# Redesigning a Minibinder for a Cupin Protein, One Trial at a Time

Our target is a quercetin dioxygenase-like cupin family protein from Rhizobium.

Target sequence: MSDTNAENNLGWIDVLGPQIKPVTASTGDQSDYAILLGILGPNVVVPLHSHPDRETFYVLEGAVEGYSAGKWHQLGAGDAFDVAPNKAHAWRNVSARQAKMLIVTTNKMSAFFQEIGKPAGPKEPPTPDEVALFLSTAEAYGYTIAQPSENEAIGIHLS

Starting binder, 64 residues: QHPSFMLEGIALYRELKEIKKEMKREGPGEPPSPEVRERLERYEERYREFRERYRREIEREERQ

Here is the predicted structure of the unmutated complex.
Amino acid sequence: MSDTNAENNLGWIDVLGPQIKPVTASTGDQSDYAILLGILGPNVVVPLHSHPDRETFYVLEGAVEGYSAGKWHQLGAGDAFDVAPNKAHAWRNVSARQAKMLIVTTNKMSAFFQEIGKPAGPKEPPTPDEVALFLSTAEAYGYTIAQPSENEAIGIHLS
Amino acid sequence: QHPSFMLEGIALYRELKEIKKEMKREGPGEPPSPEVRERLERYEERYREFRERYRREIEREERQ
């Protein structure tokens, strides 16, 4: 029994900080494009990571910082941030307002988010089981999560 | 100051994993050694502080 498209298309998922909403239906081809909406709430940080899936972000609302190629880029509504395959990148929202982005990537990346995510609801800190699922799924997908020292070097701190 | 809750969550998970490995090495039916007990108590305090910081940040966000 398959889920209805209306419920899936209206549902936001929480992916260990950011919220993601798939806009396009999966075609079954992992390399085909996927379009998603993303929200970074105030002070949300996405640590340094890389993956073969290309990702292009277009800021719809708010302001956000994207790290790539040795520096942080300041992005506002109308700005795009294009991440080539396997290029390390990170995100942070240092403002008091949420930032909303349109994301064009692959069905593989969309499936990754759906596999590690949970339906959006009252925000709760990540549990050890949620972290375990994230790490094992990232490994299975061939995704790289940078070490804490690499994040520290670009201003992303444990606490 | 840009702490990452995701990065901190990963660090906490890895520490918990290491503590559980050591408890298994010492004997699953045995009470933990004083060293492992102290490490577990520090972990629990760190995790509690992590949860409190996360909730305070969400409360700030909701006021905005």

Everything I say about structure or binding comes from computed models of the complex and how favorable their interfaces look; none of it has been measured.

## 1. S4I, I58Q and E61I

The first trial makes three mutations. In the parent sequence, S4 sits in the binder's N-terminal loop, touching the target's V45, while its backbone hydrogen-bonds to the backbone of H157. On helix 2, I58 rests on the target's K123, and E61 touches P42 and forms a salt bridge with K123.

If S4I, I58Q and E61I were made together, binding would probably be badly compromised, so the parent sequence stays. I4 touches V45, I156 and H157, but the backbone hydrogen bond is gone. Q58 still meets K123, while I61 has only G41. Losing the negative charge opposite K123 may contribute, though the three effects can't be separated.

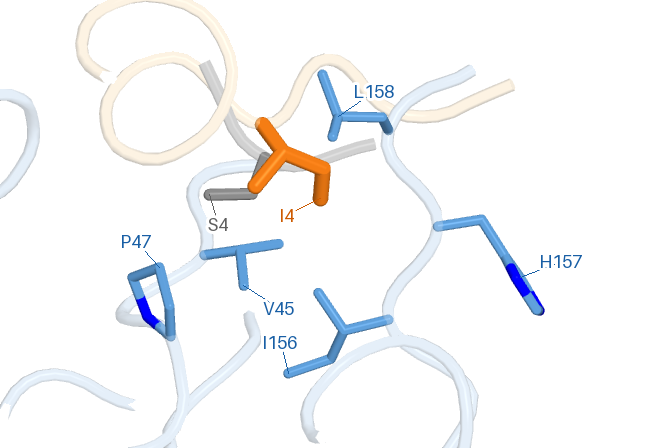
Close-up of S4I, with the old side chain in gray, the new one in orange, and target residues V45, P47, I156, H157 and L158 in blue. Dashes in these pictures mark polar contacts in a single prediction; the text counts only contacts that most of the models share.

## 2. L7S, F50W and E61Q

Next, still on the starting design, come L7S, F50W and E61Q. L7, on helix 1, nestles against the target's P47, N151 and L158. F50, on helix 2, covers P125 and P126. E61 is the residue we just met, paired with K123.

With all three applied, binding is presumably reduced, and by a large margin. The parent sequence stays again. The model doesn't place this variant reliably, so there are no new contacts to interpret. A plausible factor is that serine is too small and polar to replace leucine in a greasy contact, but the trial can't isolate it.

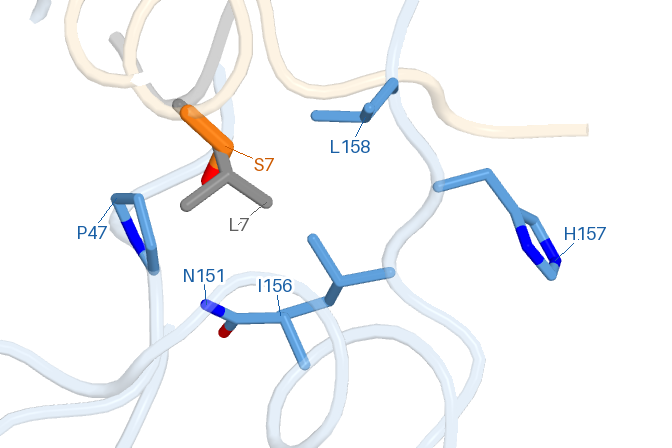
Close-up of L7S, with target residues P47, N151, I156, H157 and L158.

## 3. Y54F and R55Y

Now two neighbors on helix 2 change. Y54 touches the target's K123, E124, P125 and P126, and its side chain hydrogen-bonds to the backbone of E124. R55 forms a salt bridge with the side chain of E124.

Together, Y54F and R55Y increase the binder's predicted affinity for the target. This pair becomes the new parent sequence. F54 gives up the hydrogen bond but keeps K123, E124 and P125. Y55 trades the salt bridge for a hydrogen bond to E124 and adds contact with P125. Aromatic rings often sit well against proline, which may help here, though we can't say which mutation matters more.

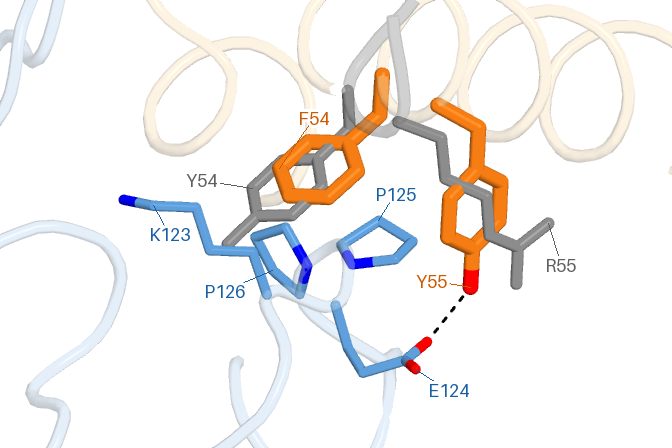
Close-up of Y54F and R55Y, with target residues K123, E124, P125 and P126.

## 4. A11S and Y55F

This trial pairs A11S with Y55F. A11, on helix 1, only grazes the target's L158. Y55 is the tyrosine that has just arrived, hydrogen-bonded to E124 and resting on E124 and P125.

Predicted affinity for the double variant stays about the same, and the parent sequence is kept. S11 still only grazes L158. F55 loses the hydrogen bond yet keeps both E124 and P125. The likely reading is that the ring's contact matters more at position 55 than its hydroxyl, unless the two mutations offset each other.

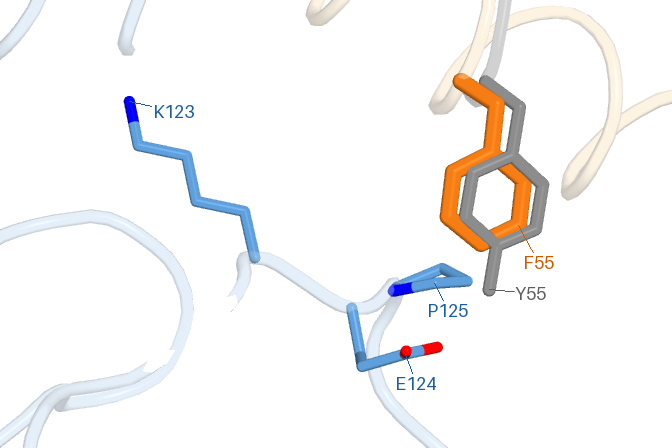
Close-up of Y55F, with target residues K123, E124 and P125.

## 5. Y55F and I58L

Y55F returns, this time alongside I58L. Y55 has the same contacts as before, and I58 lies against the target's K123.

If both were made, binding would probably be untouched, so neither is carried forward. F55 now keeps only P125, without E124. L58 stays on K123, as one might expect when one greasy side chain replaces another of equal size. That is the second pairing in which the tyrosine's hydroxyl appears dispensable.

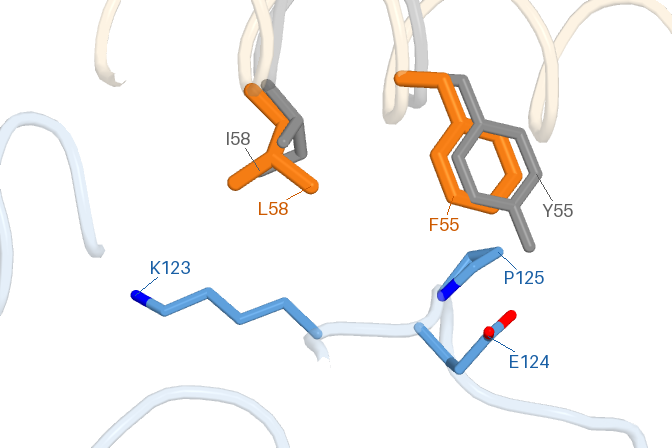
Close-up of Y55F and I58L, with target residues K123, E124 and P125.

## 6. M6L

Here is a single mutation, so whatever happens belongs to it. M6 lies on helix 1, against the target's L16, P47 and F134, a thoroughly nonpolar neighborhood.

With M6L applied, binding to the target is presumably enhanced, and L6 joins the parent sequence. The new side chain touches exactly the same three residues, so the contacts themselves don't explain the gain. What we can say is that leucine keeps the nonpolar character this patch calls for.

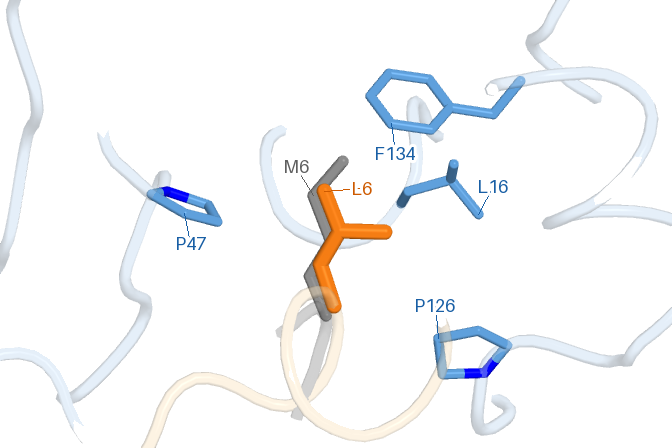
Close-up of M6L, with target residues L16, P47, P126 and F134.

## 7. E61N

Another single mutation, back at the end of helix 2. In the current parent sequence, E61 touches the target's P42; the salt bridge to K123 seen in the starting model is no longer there.

E61N does not noticeably alter the binder's predicted affinity for the target, and E61 stays. N61 still touches P42 and now hydrogen-bonds through its side chain to the P42 backbone and to N43. Those extra polar contacts bring no predicted benefit, perhaps because water can satisfy the same groups.

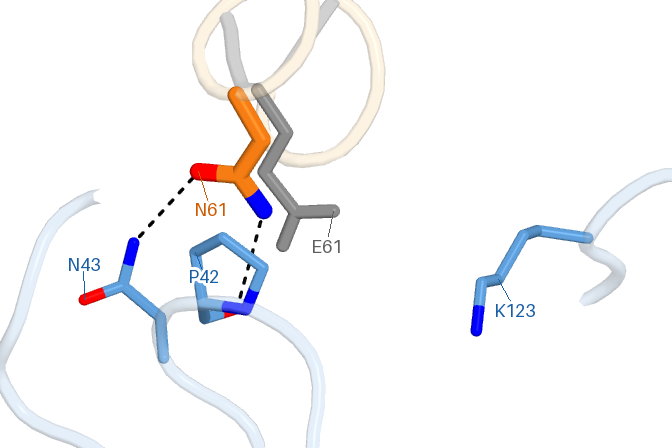
Close-up of E61N, with target residues P42, N43 and K123.

## 8. A11L, Y47L and Y55K

Three mutations this time. A11 barely meets the target's L158. Y47, on helix 2, lies against P128. Y55 hydrogen-bonds to E124 and covers E124 and P125.

Predicted affinity for the triple variant goes down, and the parent sequence stands. L11 does gain P148 and L158, but L47 and K55 have no steady contact with the target. Lysine's charge could in principle suit E124, yet the model shows no such pairing. Losing two aromatic contacts is a reasonable suspect.

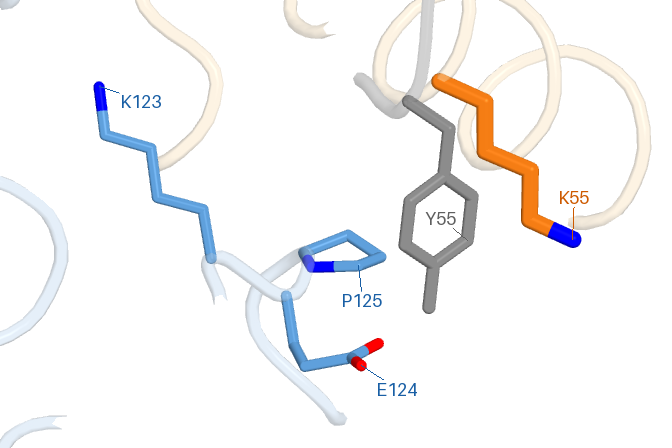
Close-up of Y55K, with target residues K123, E124 and P125.

## 9. S4N and Y47E

We return to the N-terminal loop with S4N, combined with Y47E on helix 2. S4 touches the target's V45 and has its backbone hydrogen bond to H157. Y47 touches P128.

If S4N and Y47E were made, binding would probably be compromised, so both are dropped. N4 looks busy: it keeps the backbone bond, adds a side-chain hydrogen bond to the backbone of V45, and reaches P47 and I156. E47, however, has no steady contact. A charged side chain is a poor substitute for an aromatic one beside proline, which may outweigh the gains at position 4.

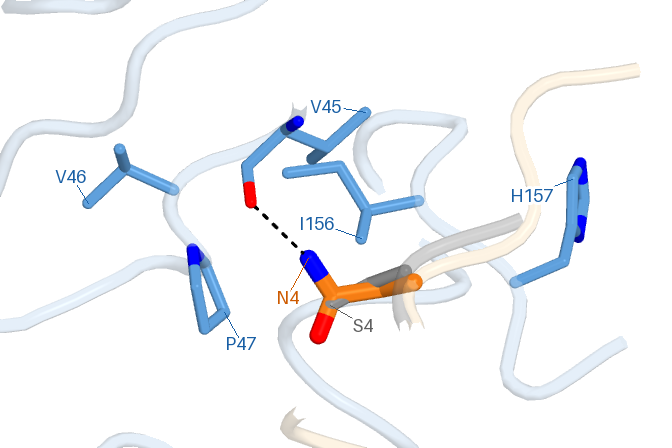
Close-up of S4N, with target residues V45, V46, P47, I156 and H157.

## 10. Y47L and E57Y

Y47L comes back, now with E57Y. Y47 again rests on the target's P128, while E57, further along helix 2, hydrogen-bonds to N43.

With the two applied, binding is presumably reduced, and the parent sequence is retained. L47 once more finds no steady contact, and Y57 touches N43 without the hydrogen bond. Either loss could be responsible. Still, this is the third combination to remove Y47, and all three are predicted to bind less well.

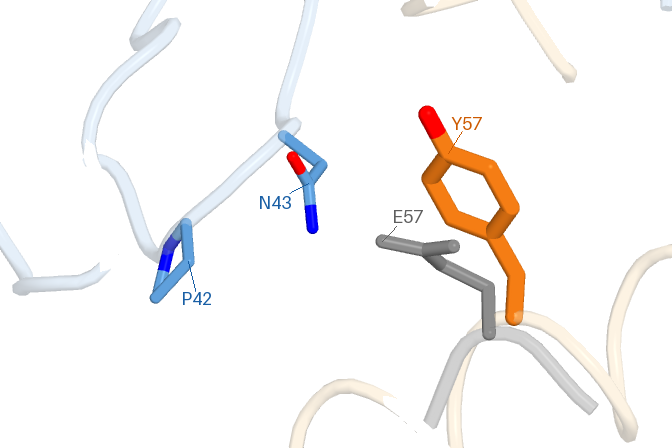
Close-up of E57Y, with target residues P42 and N43.

## 11. F54M and E57L

Both mutations are on helix 2. F54 covers the target's K123, E124 and P125, and E57 hydrogen-bonds to N43.

F54M and E57L together decrease the binder's predicted affinity for the target, so neither is kept. M54 holds on to E124 and P125 but loses K123. L57 just grazes N43, having no polar group to offer it. The polar mismatch at 57 and the lost ring at 54 are both plausible causes.

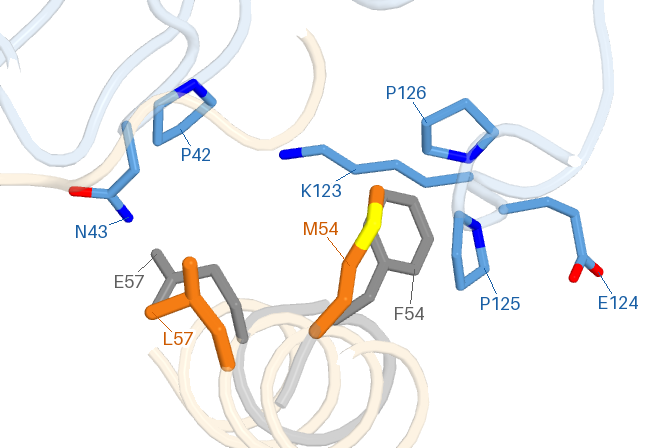
Close-up of F54M and E57L, with target residues P42, N43, K123, E124, P125 and P126.

## 12. F5M, E8N and F50L

On helix 1, F5 grazes the target's P126 and E8 grazes L158 and S159. On helix 2, F50 covers P125 and P126. The mutations are F5M, E8N and F50L.

Predicted affinity for this variant goes far down, leaving the parent sequence in place. M5 is as marginal as F5 was. N8 actually gains, touching L158 and hydrogen-bonding to its backbone. L50 has no steady contact with the target, so the lost aromatic cover over the two prolines is the likeliest weakness.

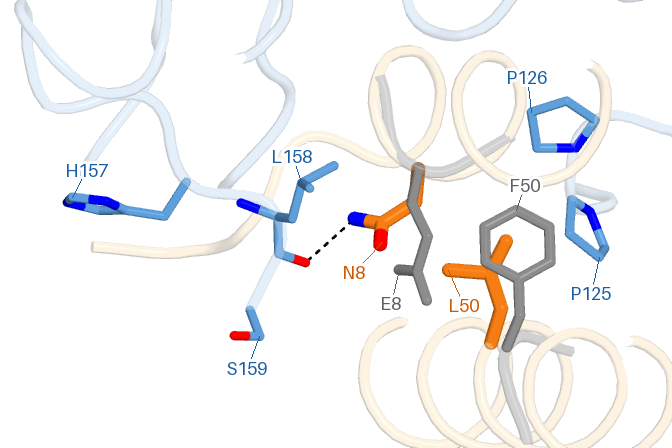
Close-up of E8N and F50L, with target residues P125, P126, H157, L158 and S159.

## 13. H2Y, G9F and Y55R

H2, in the N-terminal loop, touches and hydrogen-bonds to the target's N43. G9, on helix 1, barely meets V131. Y55 has its familiar contacts with E124 and P125. All three change: H2Y, G9F and Y55R.

If they were made, binding would probably be severely compromised, and the parent sequence stays. Y2 leaves N43 for R92 and V94, and R55 forms a salt bridge with E124. F9 now occupies P125 and P126, while F50 loses both. Swapping glycine for a bulky ring probably disturbs the packing, though the other mutations may contribute.

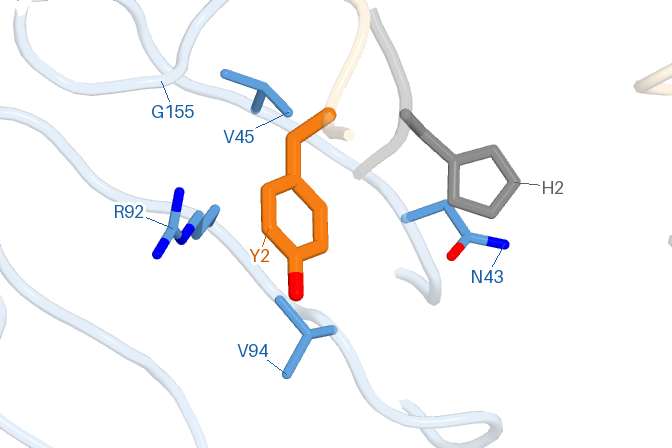
Close-up of H2Y, with target residues N43, V45, R92, V94 and G155.

## 14. Y43A, I58V and E61V

Three positions on helix 2 change here. Y43 barely meets the target's P128, I58 touches K123, and E61 touches P42.

With Y43A, I58V and E61V applied, binding is presumably maintained at about the same level, and the parent sequence carries on. A43 has no steady contact, which costs little since Y43 had almost none. V58 stays on K123 and V61 stays on P42. This end of the helix looks tolerant.

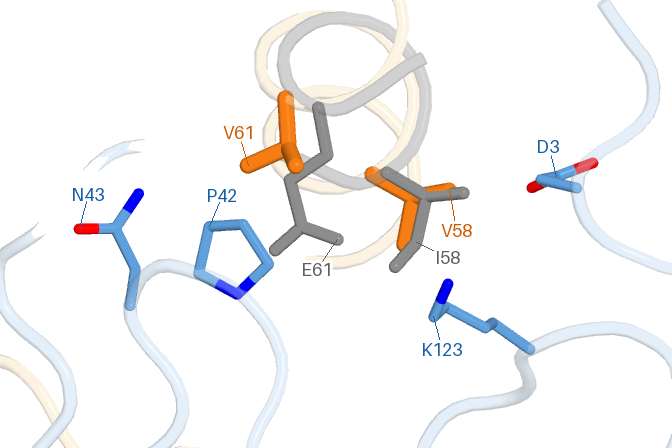
Close-up of I58V and E61V, with target residues D3, P42, N43 and K123.

## 15. H2P, A11V and E57Q

This trial touches both helices and the loop. H2 contacts and hydrogen-bonds to the target's N43, A11 grazes L158, and E57 hydrogen-bonds to N43. The mutations are H2P, A11V and E57Q.

Together they increase the binder's predicted affinity for the target, and all three enter the parent sequence. P2 touches N43, V45 and V94; V11 settles against P148 and L158; Q57 touches N43 without the hydrogen bond. Additional nonpolar contact at positions 2 and 11 is the probable source, but the credit is shared.

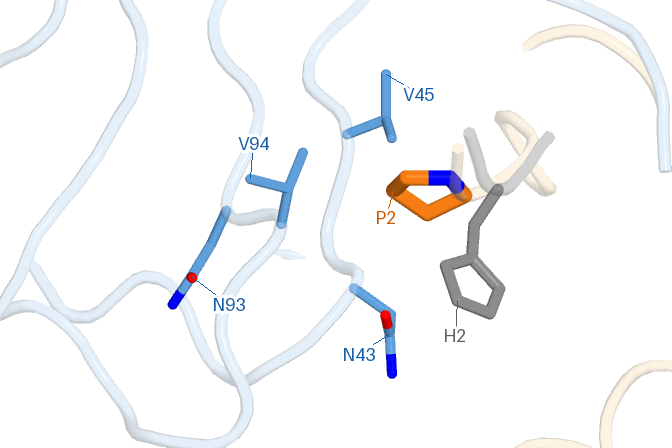
Close-up of H2P, with target residues N43, V45, N93 and V94.

## 16. S4A and I58V

S4 still touches the target's V45, with its backbone bonded to the backbone of H157. I58 still lies on K123. The trial is S4A with I58V.

Predicted affinity stays about the same, and the parent sequence is unchanged. A4 keeps both V45 and the backbone hydrogen bond, and V58 keeps K123. Serine's hydroxyl was making no contact of its own, so its removal probably matters little.

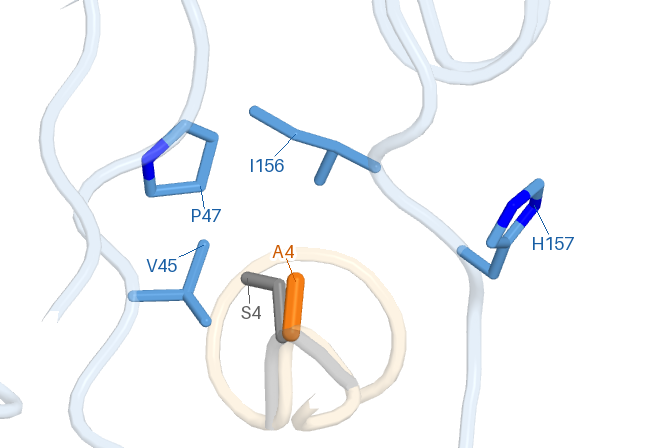
Close-up of S4A, with target residues V45, P47, I156 and H157.

## 17. L7F and R53H

L7 lies against the target's P148, N151 and L158, and R53, on helix 2, touches S159. The mutations are L7F and R53H.

If both were made, binding would probably be compromised, so they are set aside. F7 touches more residues, adding P47, I156 and H157, and H53 gains a hydrogen bond to S159. However, F5 and E8 lose their contact with S159. Phenylalanine may simply be too large for this spot.

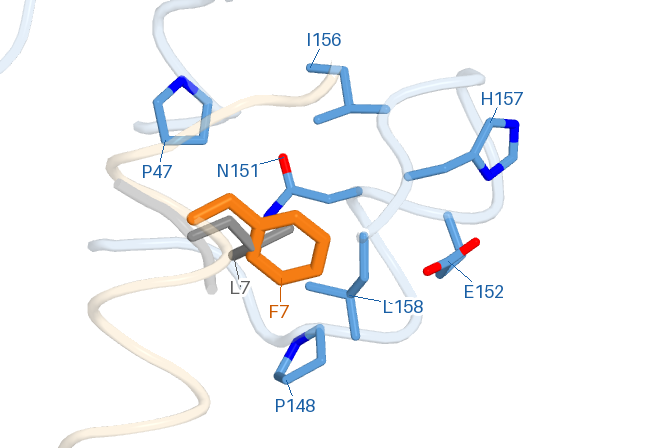
Close-up of L7F, with target residues P47, P148, N151, E152, I156, H157 and L158.

## The final design

The best design is therefore the parent sequence from trial 15. It differs from the start by H2P, M6L, A11V, Y54F, R55Y and E57Q, and its predicted binding is far better.

Final sequence: QPPSFLLEGIVLYRELKEIKKEMKREGPGEPPSPEVRERLERYEERYREFRERFYRQIEREERQ

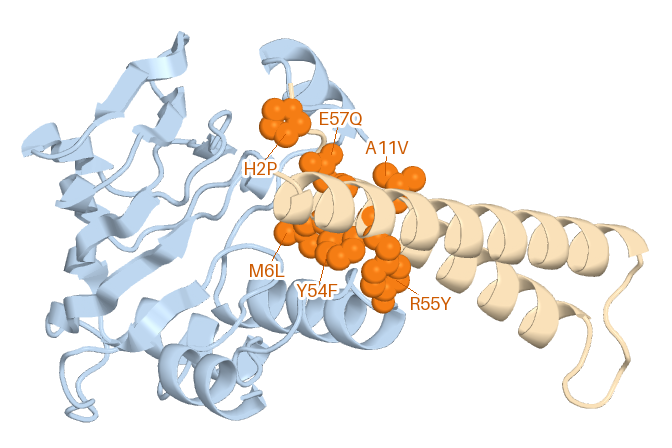
The whole final complex, with the target in pale blue, the binder in pale orange, and side chains that differ from the start as orange spheres.

## What this target wants from a binder

The predictions favor a nonpolar face on helix 1. Leucine at 6 is the clearest lesson, because it was tested alone. Leucine also looks best at 7, where serine and phenylalanine both appear in weaker variants. At 11, valine belongs to a successful combination, while the larger leucine appears in a weaker one. I10 and Y13 meet the target's V131 and L135, but were never varied.

On helix 2, the predictions favor aromatic side chains facing the target's proline-rich stretch, P125 to P128. Keep F50 and Y47: every replacement tried there came in a weaker variant, always with company. F54 looks preferable to methionine. At 55, tyrosine and phenylalanine seem interchangeable, whereas lysine and arginine appear only in weaker combinations, despite E124 nearby.

Near the target's N43, glutamine at 57 is a sensible choice, and leucine or tyrosine there a doubtful one. In the loop, proline at 2 looks favorable, and position 4 should stay small, as serine or alanine, with its backbone free to bond to H157.

Positions 58 and 61 offer the most freedom. Valine or leucine at 58, and asparagine or valine at 61, leave predicted binding about level. Above all, be wary of counting contacts: several variants gain them and are still predicted to bind less well.